Binder design review: flagellar protein FliT

A tyrosine set among isoleucines and leucines marks one end of the site on FliT, a flagellar protein from Neobacillus. From there the site runs along the target's helices to a loop bearing phenylalanine.

Target sequence: MELLFKEKDALLHQYYELTNKLIMEINPESMENVQIALEERQKYIEKINFLDQKAEQILMNPEMKELLLRIEALEKILQERLKEAQQKVLSQIHSLKKEKRLKHYGDMGFVSSGIFYDKRK

Starting binder sequence: MKEIFKRIKRLEKKRKRYKKKKKKSGKKGGDKEIVEKIEKAFAIETALLILEVQYLMLKKHAKNGDDNDKKYRKKLDKIEVRLRRLRR

Modelled complex:
């Protein structure tokens, strides 16, 4: 049982570091790096959840709760960085439509967090 | 949530195949640029969905499973419709 706690704690730390690295390296011009990192994040999530299944309980202690709060903070930062990148790209599309008069790309109706799309309802 | 994540990954694979075909098409310079920007916007939108789903899977959203599934299914349905419109 103590080994499962240590293993989950190590995986949570690795997930934290991967997420922090992604935040620092995010580049709107290369979304492939983002996708690769998200796939690695998924592997950690599955390993973490498998440990809880193996133990037939949610492995948790005060140290893990604190680490999960730090992870939640990183998740919000990452989400904000991606939303900013999306807003920038959508603005570029809007400018290109105006400049090029590309009518066949009219209302694409992007279903994002509502930054651009909700203004049209 | 595991099914929603799998569906997102399949959608991303379809988007990448479509991107490769359009890149080879080589339409007018202006059309090529806006298509590339639209594809980037889809990639970011998909990443945002993956991020939300991963957080819920890590947090084990035990009390809201059905409501979250419905929300993300609707988002994915709309994205698929838009991608089919691009596949012309």
């Amino acid at each position: 049982m103590e080994l499962l706690f240590k293993e989950k704690d190590a995986l949570l730390h690795q997930y934290y570091e991967l997420t922090n690295k992604l935040i620092m390296e995010i580049n709107p011009e290369s979304m492939e790096n983002v996708q690769i990192a998200l796939e690695e994040r998924q592997k950690y999530i599955e390993k973490i959840n498998f440990l809880d299944q193996k133990a037939e309980q949610i492995l948790m202690n005060p140290e893990m709760k604190e680490l999960l709060l730090r992870i939640e903070a990183l998740e919000k930062i990452l989400q904000e960085r991606l939303k900013e990148a999306q807003q920038k790209v959508l603005s570029q599309i809007h400018s290109l439509k105006k400049e090029k008069r590309l009518k066949h790309y009219g209302d694409m109706g992007f279903v994002s967090s509502g930054i651009f799309y909700d203004k049209r309802k | 949530m595991k099914e929603i994540f799998k569906r997102i990954k399949r959608l991303e694979k379809k988007r990448k195949r479509y991107k490769k075909k359009k890149k080879k098409s080589g339409k007018k310079g202006g059309d090529k640029e806006i298509v590339e920007k639209i594809e980037k916007a889809f990639a970011i939108e998909t990443a945002l969905l993956i991020l939300e789903v991963q957080y819920l899977m890590l947090k084990k959203h035990a009390k809201n499973g059905d409501d979250n599934d419905k929300k993300y299914r609707k988002k994915l349905d709309k994205i698929e419709v838009r991608l089919r419109r691009l596949r012309r």

All structures and binding outcomes here were computed, and none was tested by experiment. The starting design was an 88-residue minibinder that laid its second helix along the site. Every mutation was made in the binder and judged against the running best.

Trial 1. Phe5Gln + Gly30Met + Glu45Leu + Met57Asn seemed not to matter for predicted binding. Met30, in a binder loop, reached target Leu96, Glu99 and Lys100. Positions 5 and 57 left target Gln42, and Leu45 could not keep the glutamate's hydrogen bond to the backbone of target Val111. Gains and losses may have cancelled in the shifted pose.

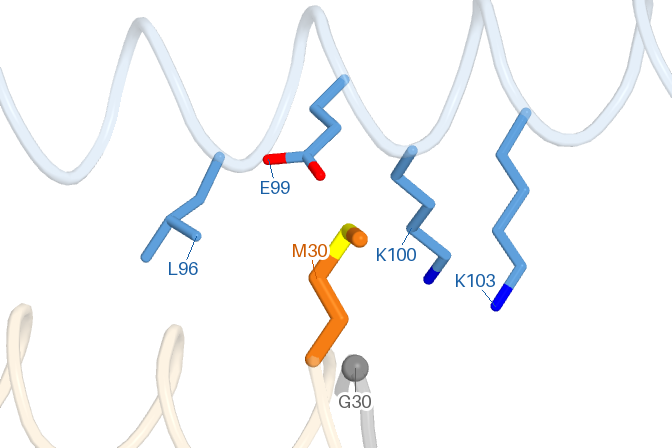
Gly30Met by target Leu96, Glu99 and Lys100, with old side chains gray, new ones orange and target residues blue. These views use one predicted model apiece and draw its polar contacts as dashes; a bond that most other predictions lack is treated as absent in the text.

Trial 2. With Phe42His, binding was expected to stay level with the running best. The second-helix phenylalanine had rested against target Phe110, whereas the more polar histidine found no lasting partner. The aromatic pairing appeared dispensable, although the pose moved and a new salt bridge from binder Asp31 to target Lys100 may have compensated.

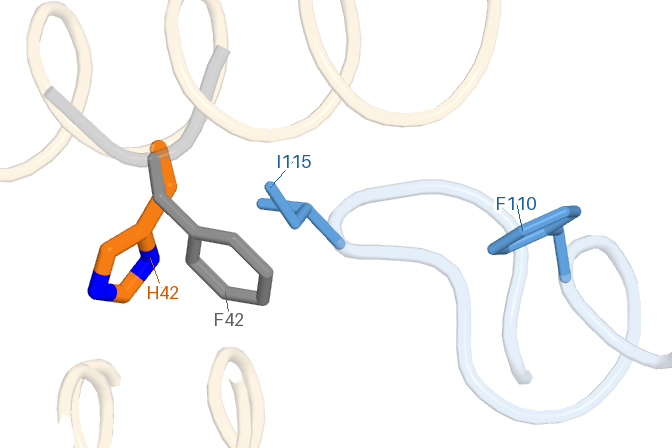
Lys40's neighbouring site of mutation, Phe42His, with target Phe110 and Ile115.

Trial 3. For Lys40His, predicted binding stayed put. Histidine gave up the salt bridge to target Glu29 but lay against that residue, kept contact with target Val89 and hydrogen-bonded to the backbone of target Pro28. One polar interaction apparently served as well as the other.

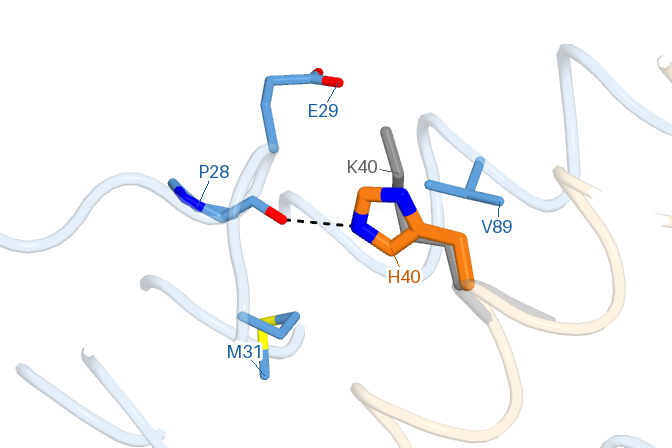
Lys40His with target Pro28, Glu29, Met31 and Val89.

Trial 4. When Lys60Arg was introduced, the predicted verdict was no change. Lysine had made a hydrogen bond to target Asn49 and a salt bridge to target Asp52, but sat near the like charge of target Lys8. Arginine merely leaned on Asn49, perhaps shedding attraction and repulsion together.

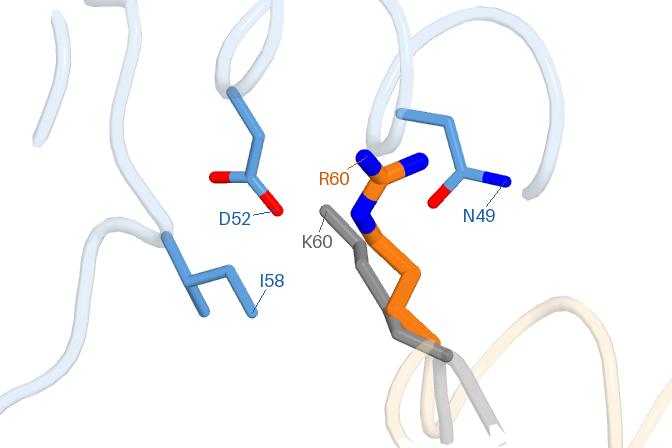
Lys60Arg with target Asn49, Asp52 and Ile58.

Trial 5. Lys16Ile + Leu48Ile + Gln54Lys + Met57Trp seemed to hurt predicted binding badly. The binder took a different pose, with Ile16 and Ile48 unengaged, Lys54 at target Met31 and Trp57 at target Pro28, Glu29 and Val89. Gln54 had hydrogen-bonded to target Arg41, Gln42 and the Leu38 backbone. Lysine cannot accept hydrogen bonds and would bring positive charge toward Arg41, a plausible cause that this combination did not isolate.

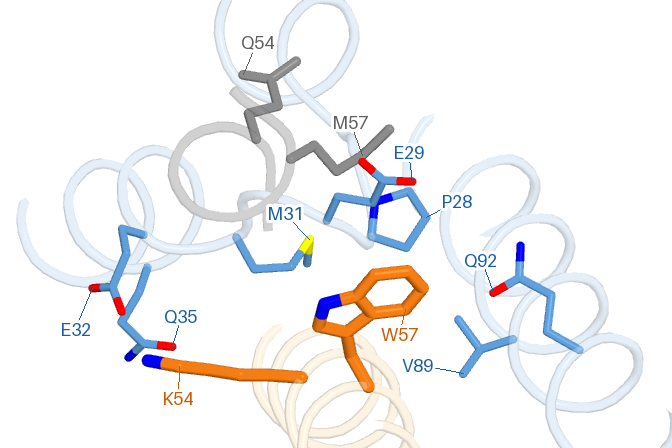
Gln54Lys and Met57Trp near target Pro28, Glu29, Met31 and Val89, with the old binder laid onto the new pose.

Trial 6. With Asp31Leu + Glu52Met + Leu58Asn + Lys60Arg, binding was expected to fall far below the running best. No reliable pose emerged. Binder Asp31 and Glu52 had only grazed the target, and Arg60 had been tolerated alone. Suspicion therefore fell on polar asparagine replacing Leu58, which had nestled in the hydrophobic pocket of target Tyr15, Ile45, Ile48 and Leu68.

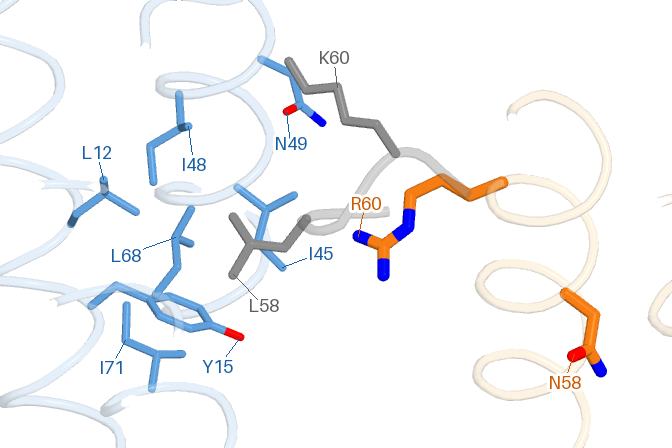
Lys60Arg and Leu58Asn laid onto the earlier pose, near target Tyr15, Ile45, Ile48, Asn49 and Leu68.

Trial 7. For Glu80Trp, predicted binding went up. The third-helix glutamate had lacked a steady partner, while tryptophan lay against target Glu39 and Gln42. Its broad ring probably covered their side-chain carbons, and it removed a negative charge from the vicinity of Glu39. The pose shifted, releasing the first helix from target Gln35 and Gln42. This became the running best.

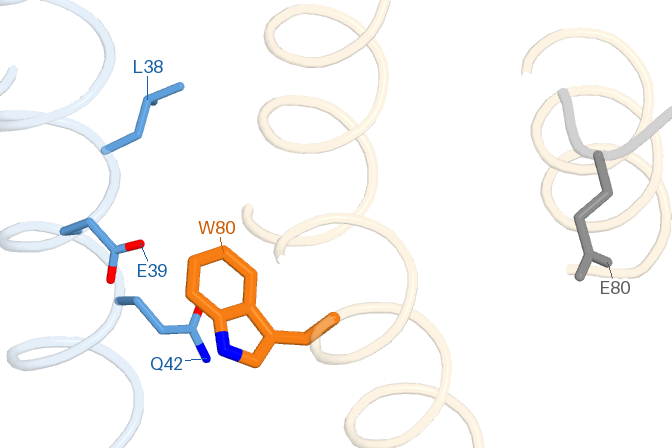
Glu80Trp with target Leu38, Glu39 and Gln42, with the old binder laid onto the new pose.

Trial 8. When Ala43Leu + Glu45Phe + Leu48Val + Gly65Glu was introduced, the predicted verdict was impairment. Phe45 gained target Leu90, Phe116 and Tyr117, but Leu43 and Glu65 added little. The shorter Val48 traded target Gln79 and Lys83 for Gln86, and binder Ile50 left target Leu38. Looser packing along the middle of the helix may have outweighed the aromatic gain.

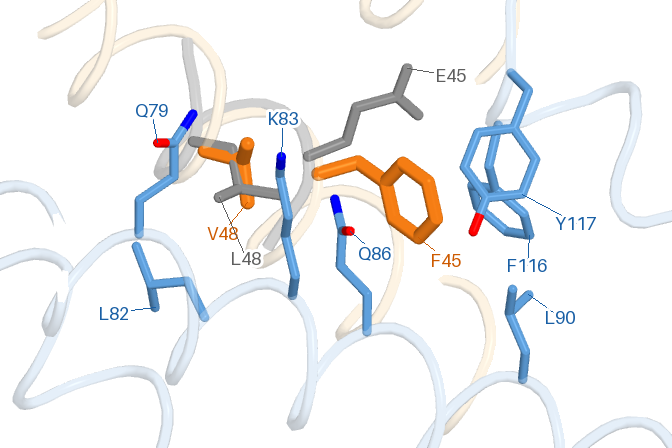
Glu45Phe and Leu48Val with target Leu82, Gln86, Leu90, Phe116 and Tyr117.

Trial 9. Gly30Leu seemed to make no difference to predicted binding. The loop glycine had brushed target Lys100, and leucine found no regular partner in the shifted pose. A hydrophobic side chain that stays unburied would be expected to offer little.

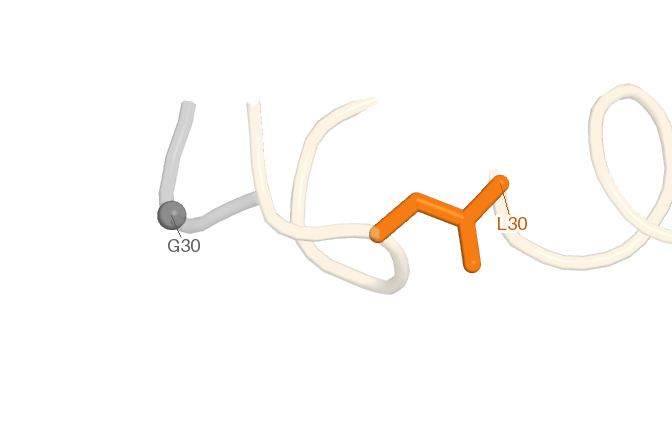
Gly30Leu, with the old binder laid onto the new pose and no target residue close enough to draw.

Trial 10. With Leu48Ile, binding was expected to match the running best. Isoleucine kept target Leu82 and Lys83 but lost Gln79, which hydrogen-bonded to binder Glu52 instead. The position apparently accepted a differently branched hydrophobe of the same size.

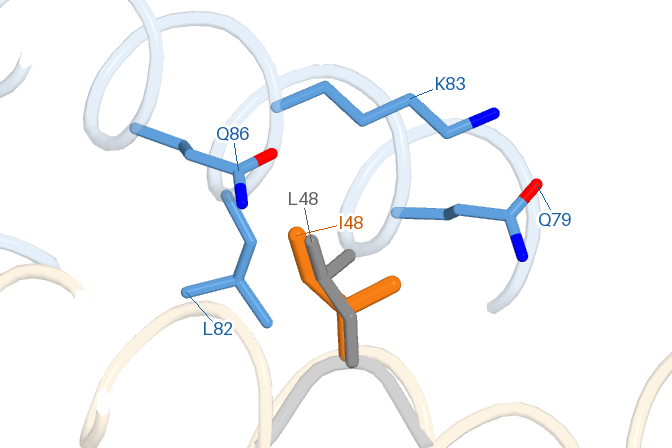
Leu48Ile with target Gln79, Leu82, Lys83 and Gln86.

Trial 11. For His61Arg, predicted binding held steady. Neither side chain, near the end of the second helix, consistently met the target, so the added length and charge presumably had nothing to act on.

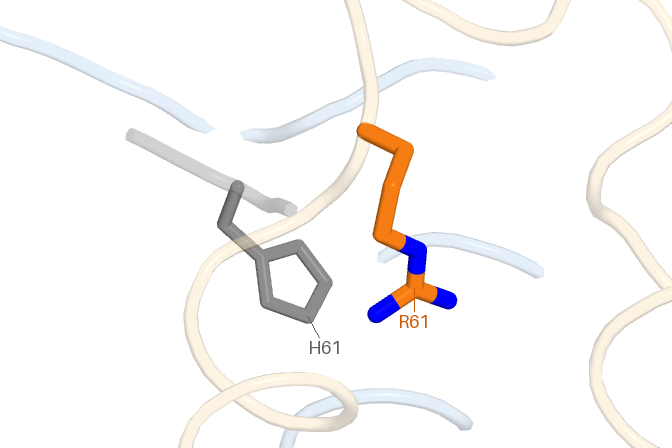
His61Arg, with the old binder laid onto the new pose and no target residue within drawing range.

Trial 12. When Lys40Trp + Leu48Val + Ile50Trp + Lys60Asn was introduced, the predicted verdict was weaker binding. Trp40 spread over target Glu29, Ser30, Met31 and Val89 but lost the lysine's hydrogen bond to the Glu29 backbone. Trp50 added target Glu39 to Leu38, Asn60 was unengaged, and Val48 retained only target Leu82. Valine had now appeared at position 48 in two setbacks, suggesting it was too small, though it was never tried alone.

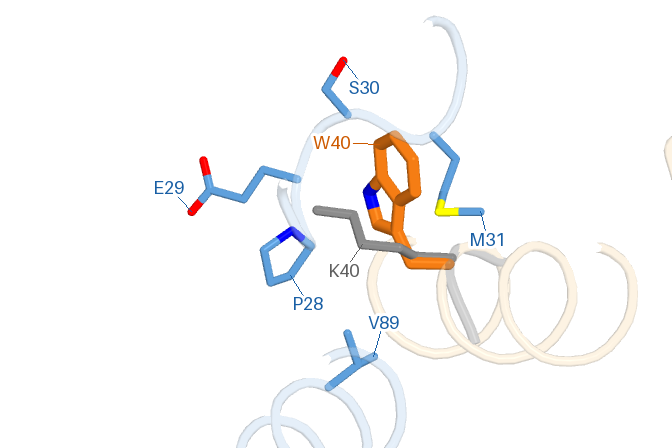
Lys40Trp with target Glu29, Ser30, Met31 and Val89.

Trial 13. Gly30Leu + Glu33Ala + Tyr55Val + Lys59Val seemed to help predicted binding. Leu30 now met target Glu99 and Lys100, while Ala33 largely withdrew from target Leu96. Val55 stayed against target Glu75 but gave up the tyrosine's hydrogen bond to target Glu72, whose side chain Val59 now touched. Binder Leu58 also regained target Ile48, so the compact valines may have let the helix settle closer. Leu30 had been neutral alone, implying that the other mutations were needed. All four were carried forward.

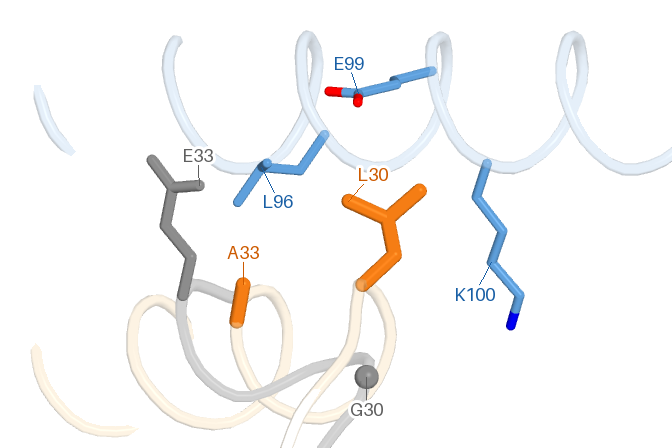
Gly30Leu and Glu33Ala near target Leu96, Glu99 and Lys100, with the old binder laid onto the new pose.

Trial 14. With Glu45Asn, binding was expected to drop far below the running best. Glutamate had only skimmed target Gln86, and asparagine ended up loosely beside target Glu75 and Gln79 in a different pose. The contacts did not explain so large a loss. Leucine had been tolerated here in trial 1, so asparagine's poor helix-forming tendency was a likelier cause than the missing charge.

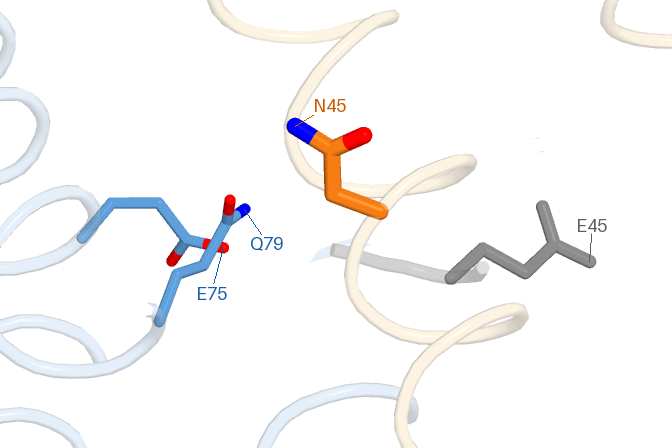
Glu45Asn near target Glu75 and Gln79, with the old binder laid onto the new pose.

Trial 15. For Ala47Val + Gln54Leu + Leu58Asp + Arg87Lys, predicted binding went down sharply. Val47 fitted against target Val34, Leu38 and Leu82, and Lys87 kept the salt bridge to target Glu39 while losing target Gln35. Leu54 still touched target Ile45 but could make none of the glutamine's hydrogen bonds. Asp58 left the hydrophobic pocket and sat near the like charge of target Glu75. Either of these last two changes could have driven the loss.

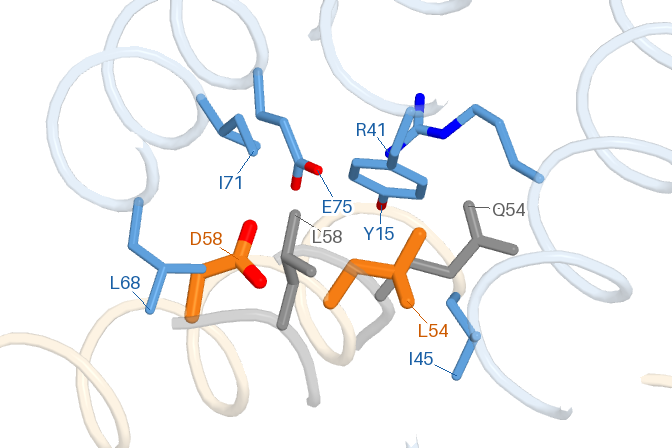
Leu58Asp and Gln54Leu near target Tyr15, Arg41, Ile45 and Glu75, with the old binder laid onto the new pose.

Trial 16. When Ala41Gly + Ile44Met + Leu58Val + Asn64Val was introduced, the predicted verdict was a decline. Met44 added target Val89 to its neighbours, while positions 41 and 64 stayed marginal. Val58 held target Tyr15 and Ile45 but fell short of target Ile48 and Leu68. An underfilled pocket, a helix loosened by glycine, or both could have been responsible.

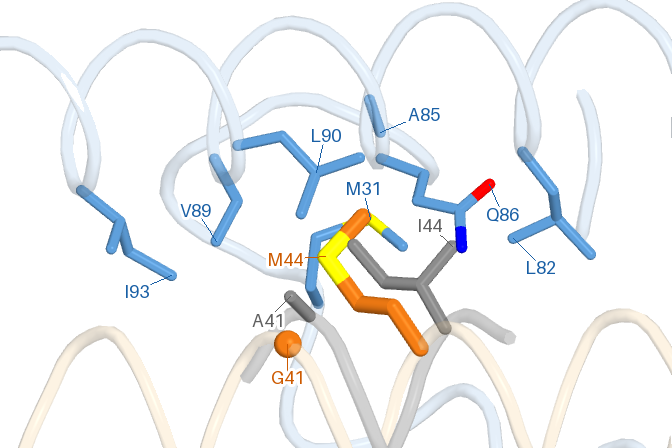
Ile44Met and Ala41Gly with target Met31, Ala85, Gln86 and Val89.

Trial 17. Leu30Ile seemed to hurt predicted binding. Isoleucine kept target Glu99 and Lys100 and even added Leu96, so the local contacts offered no explanation. Farther away, binder Arg87 lost its packing against target Glu39.

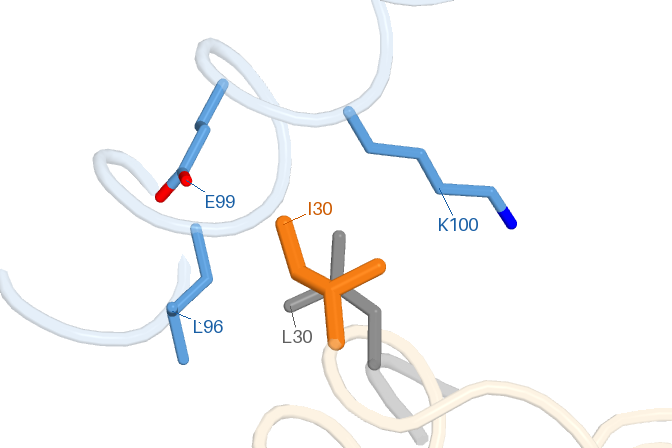
Leu30Ile with target Leu96, Glu99 and Lys100.

Trial 18. With Met57Ser, binding was expected to remain level with the running best. Methionine had lain against target Ile45, with its backbone hydrogen-bonded to target Asn49. Serine made only glancing contact with either, suggesting that this position carried little of the interface.

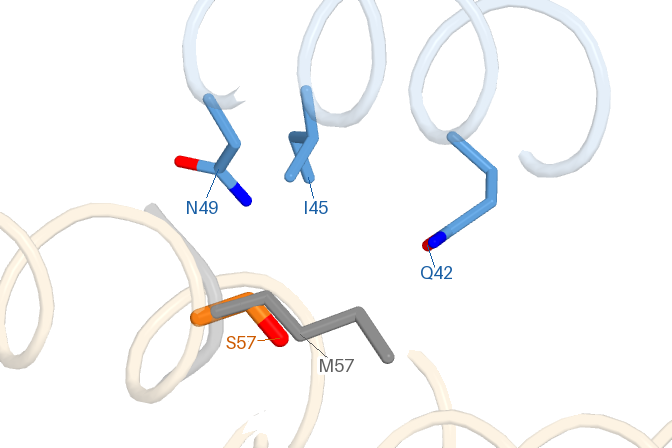
Met57Ser with target Gln42, Ile45 and Asn49.

Trial 19. For Ile50Met + Ala62Gln + Lys63Leu + Arg87Thr, predicted binding rose. Alanine had touched target Ile58, whereas Gln62 hydrogen-bonded to target Lys8, Asn49 and Asp52, a mixed cluster suited to an amide that both donates and accepts. Gln62 and the newly engaged Leu63 also met target Leu68. Met50 kept target Leu38, and Thr87 hydrogen-bonded to target Gln35 while giving up the salt bridge to Glu39. The new contacts at the helix end were the likeliest benefit, though none was isolated. All four mutations were kept.

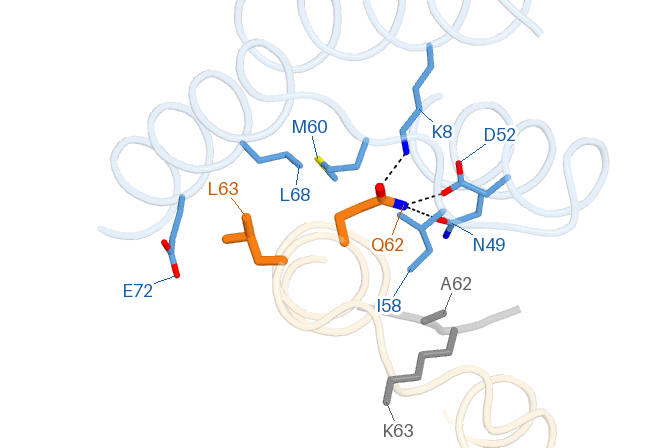
Ala62Gln and Lys63Leu near target Lys8, Asn49, Asp52 and Leu68, with the old binder laid onto the new pose.

The best design overall combined the mutations of trials 7, 13 and 19. It was predicted to bind far better than the start, with a confidently modelled interface.

Final binder sequence: MKEIFKRIKRLEKKRKRYKKKKKKSGKKGLDKAIVEKIEKAFAIETALLMLEVQVLMLVKHQLNGDDNDKKYRKKLDKIWVRLRRLTR

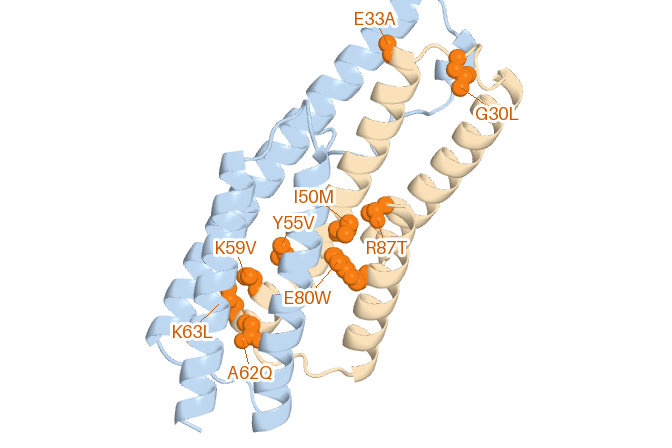
The final complex, with the target pale blue, the binder pale orange and side chains that differ from the start as orange spheres.

Overall, the predictions favored a long binder helix with leucine at position 58, against target Tyr15, Ile45 and Ile48, and glutamine at 54, bonding to target Arg41, Gln42 and the Leu38 backbone. Hydrophobic residues at binder 44, 48, 50 and 51 lined target Met31, Leu38, Leu78 and Leu82, with leucine or isoleucine suiting 48. Tryptophan at binder 80, over target Gln42, was the only mutation to improve the prediction alone. In combination, the predictions also favored valines at 55 and 59 and glutamine at 62 followed by leucine at 63. Binder positions 42, 57, 60 and 61 tolerated the single mutations tried.

The predictions argued against asparagine at binder 45 and replacing Leu30 with isoleucine. On evidence from combined mutations only, they also disfavored polar or smaller residues at 58, loss of the amide at 54 and valine at 48. Added contact area alone did not reliably improve predicted binding to this target.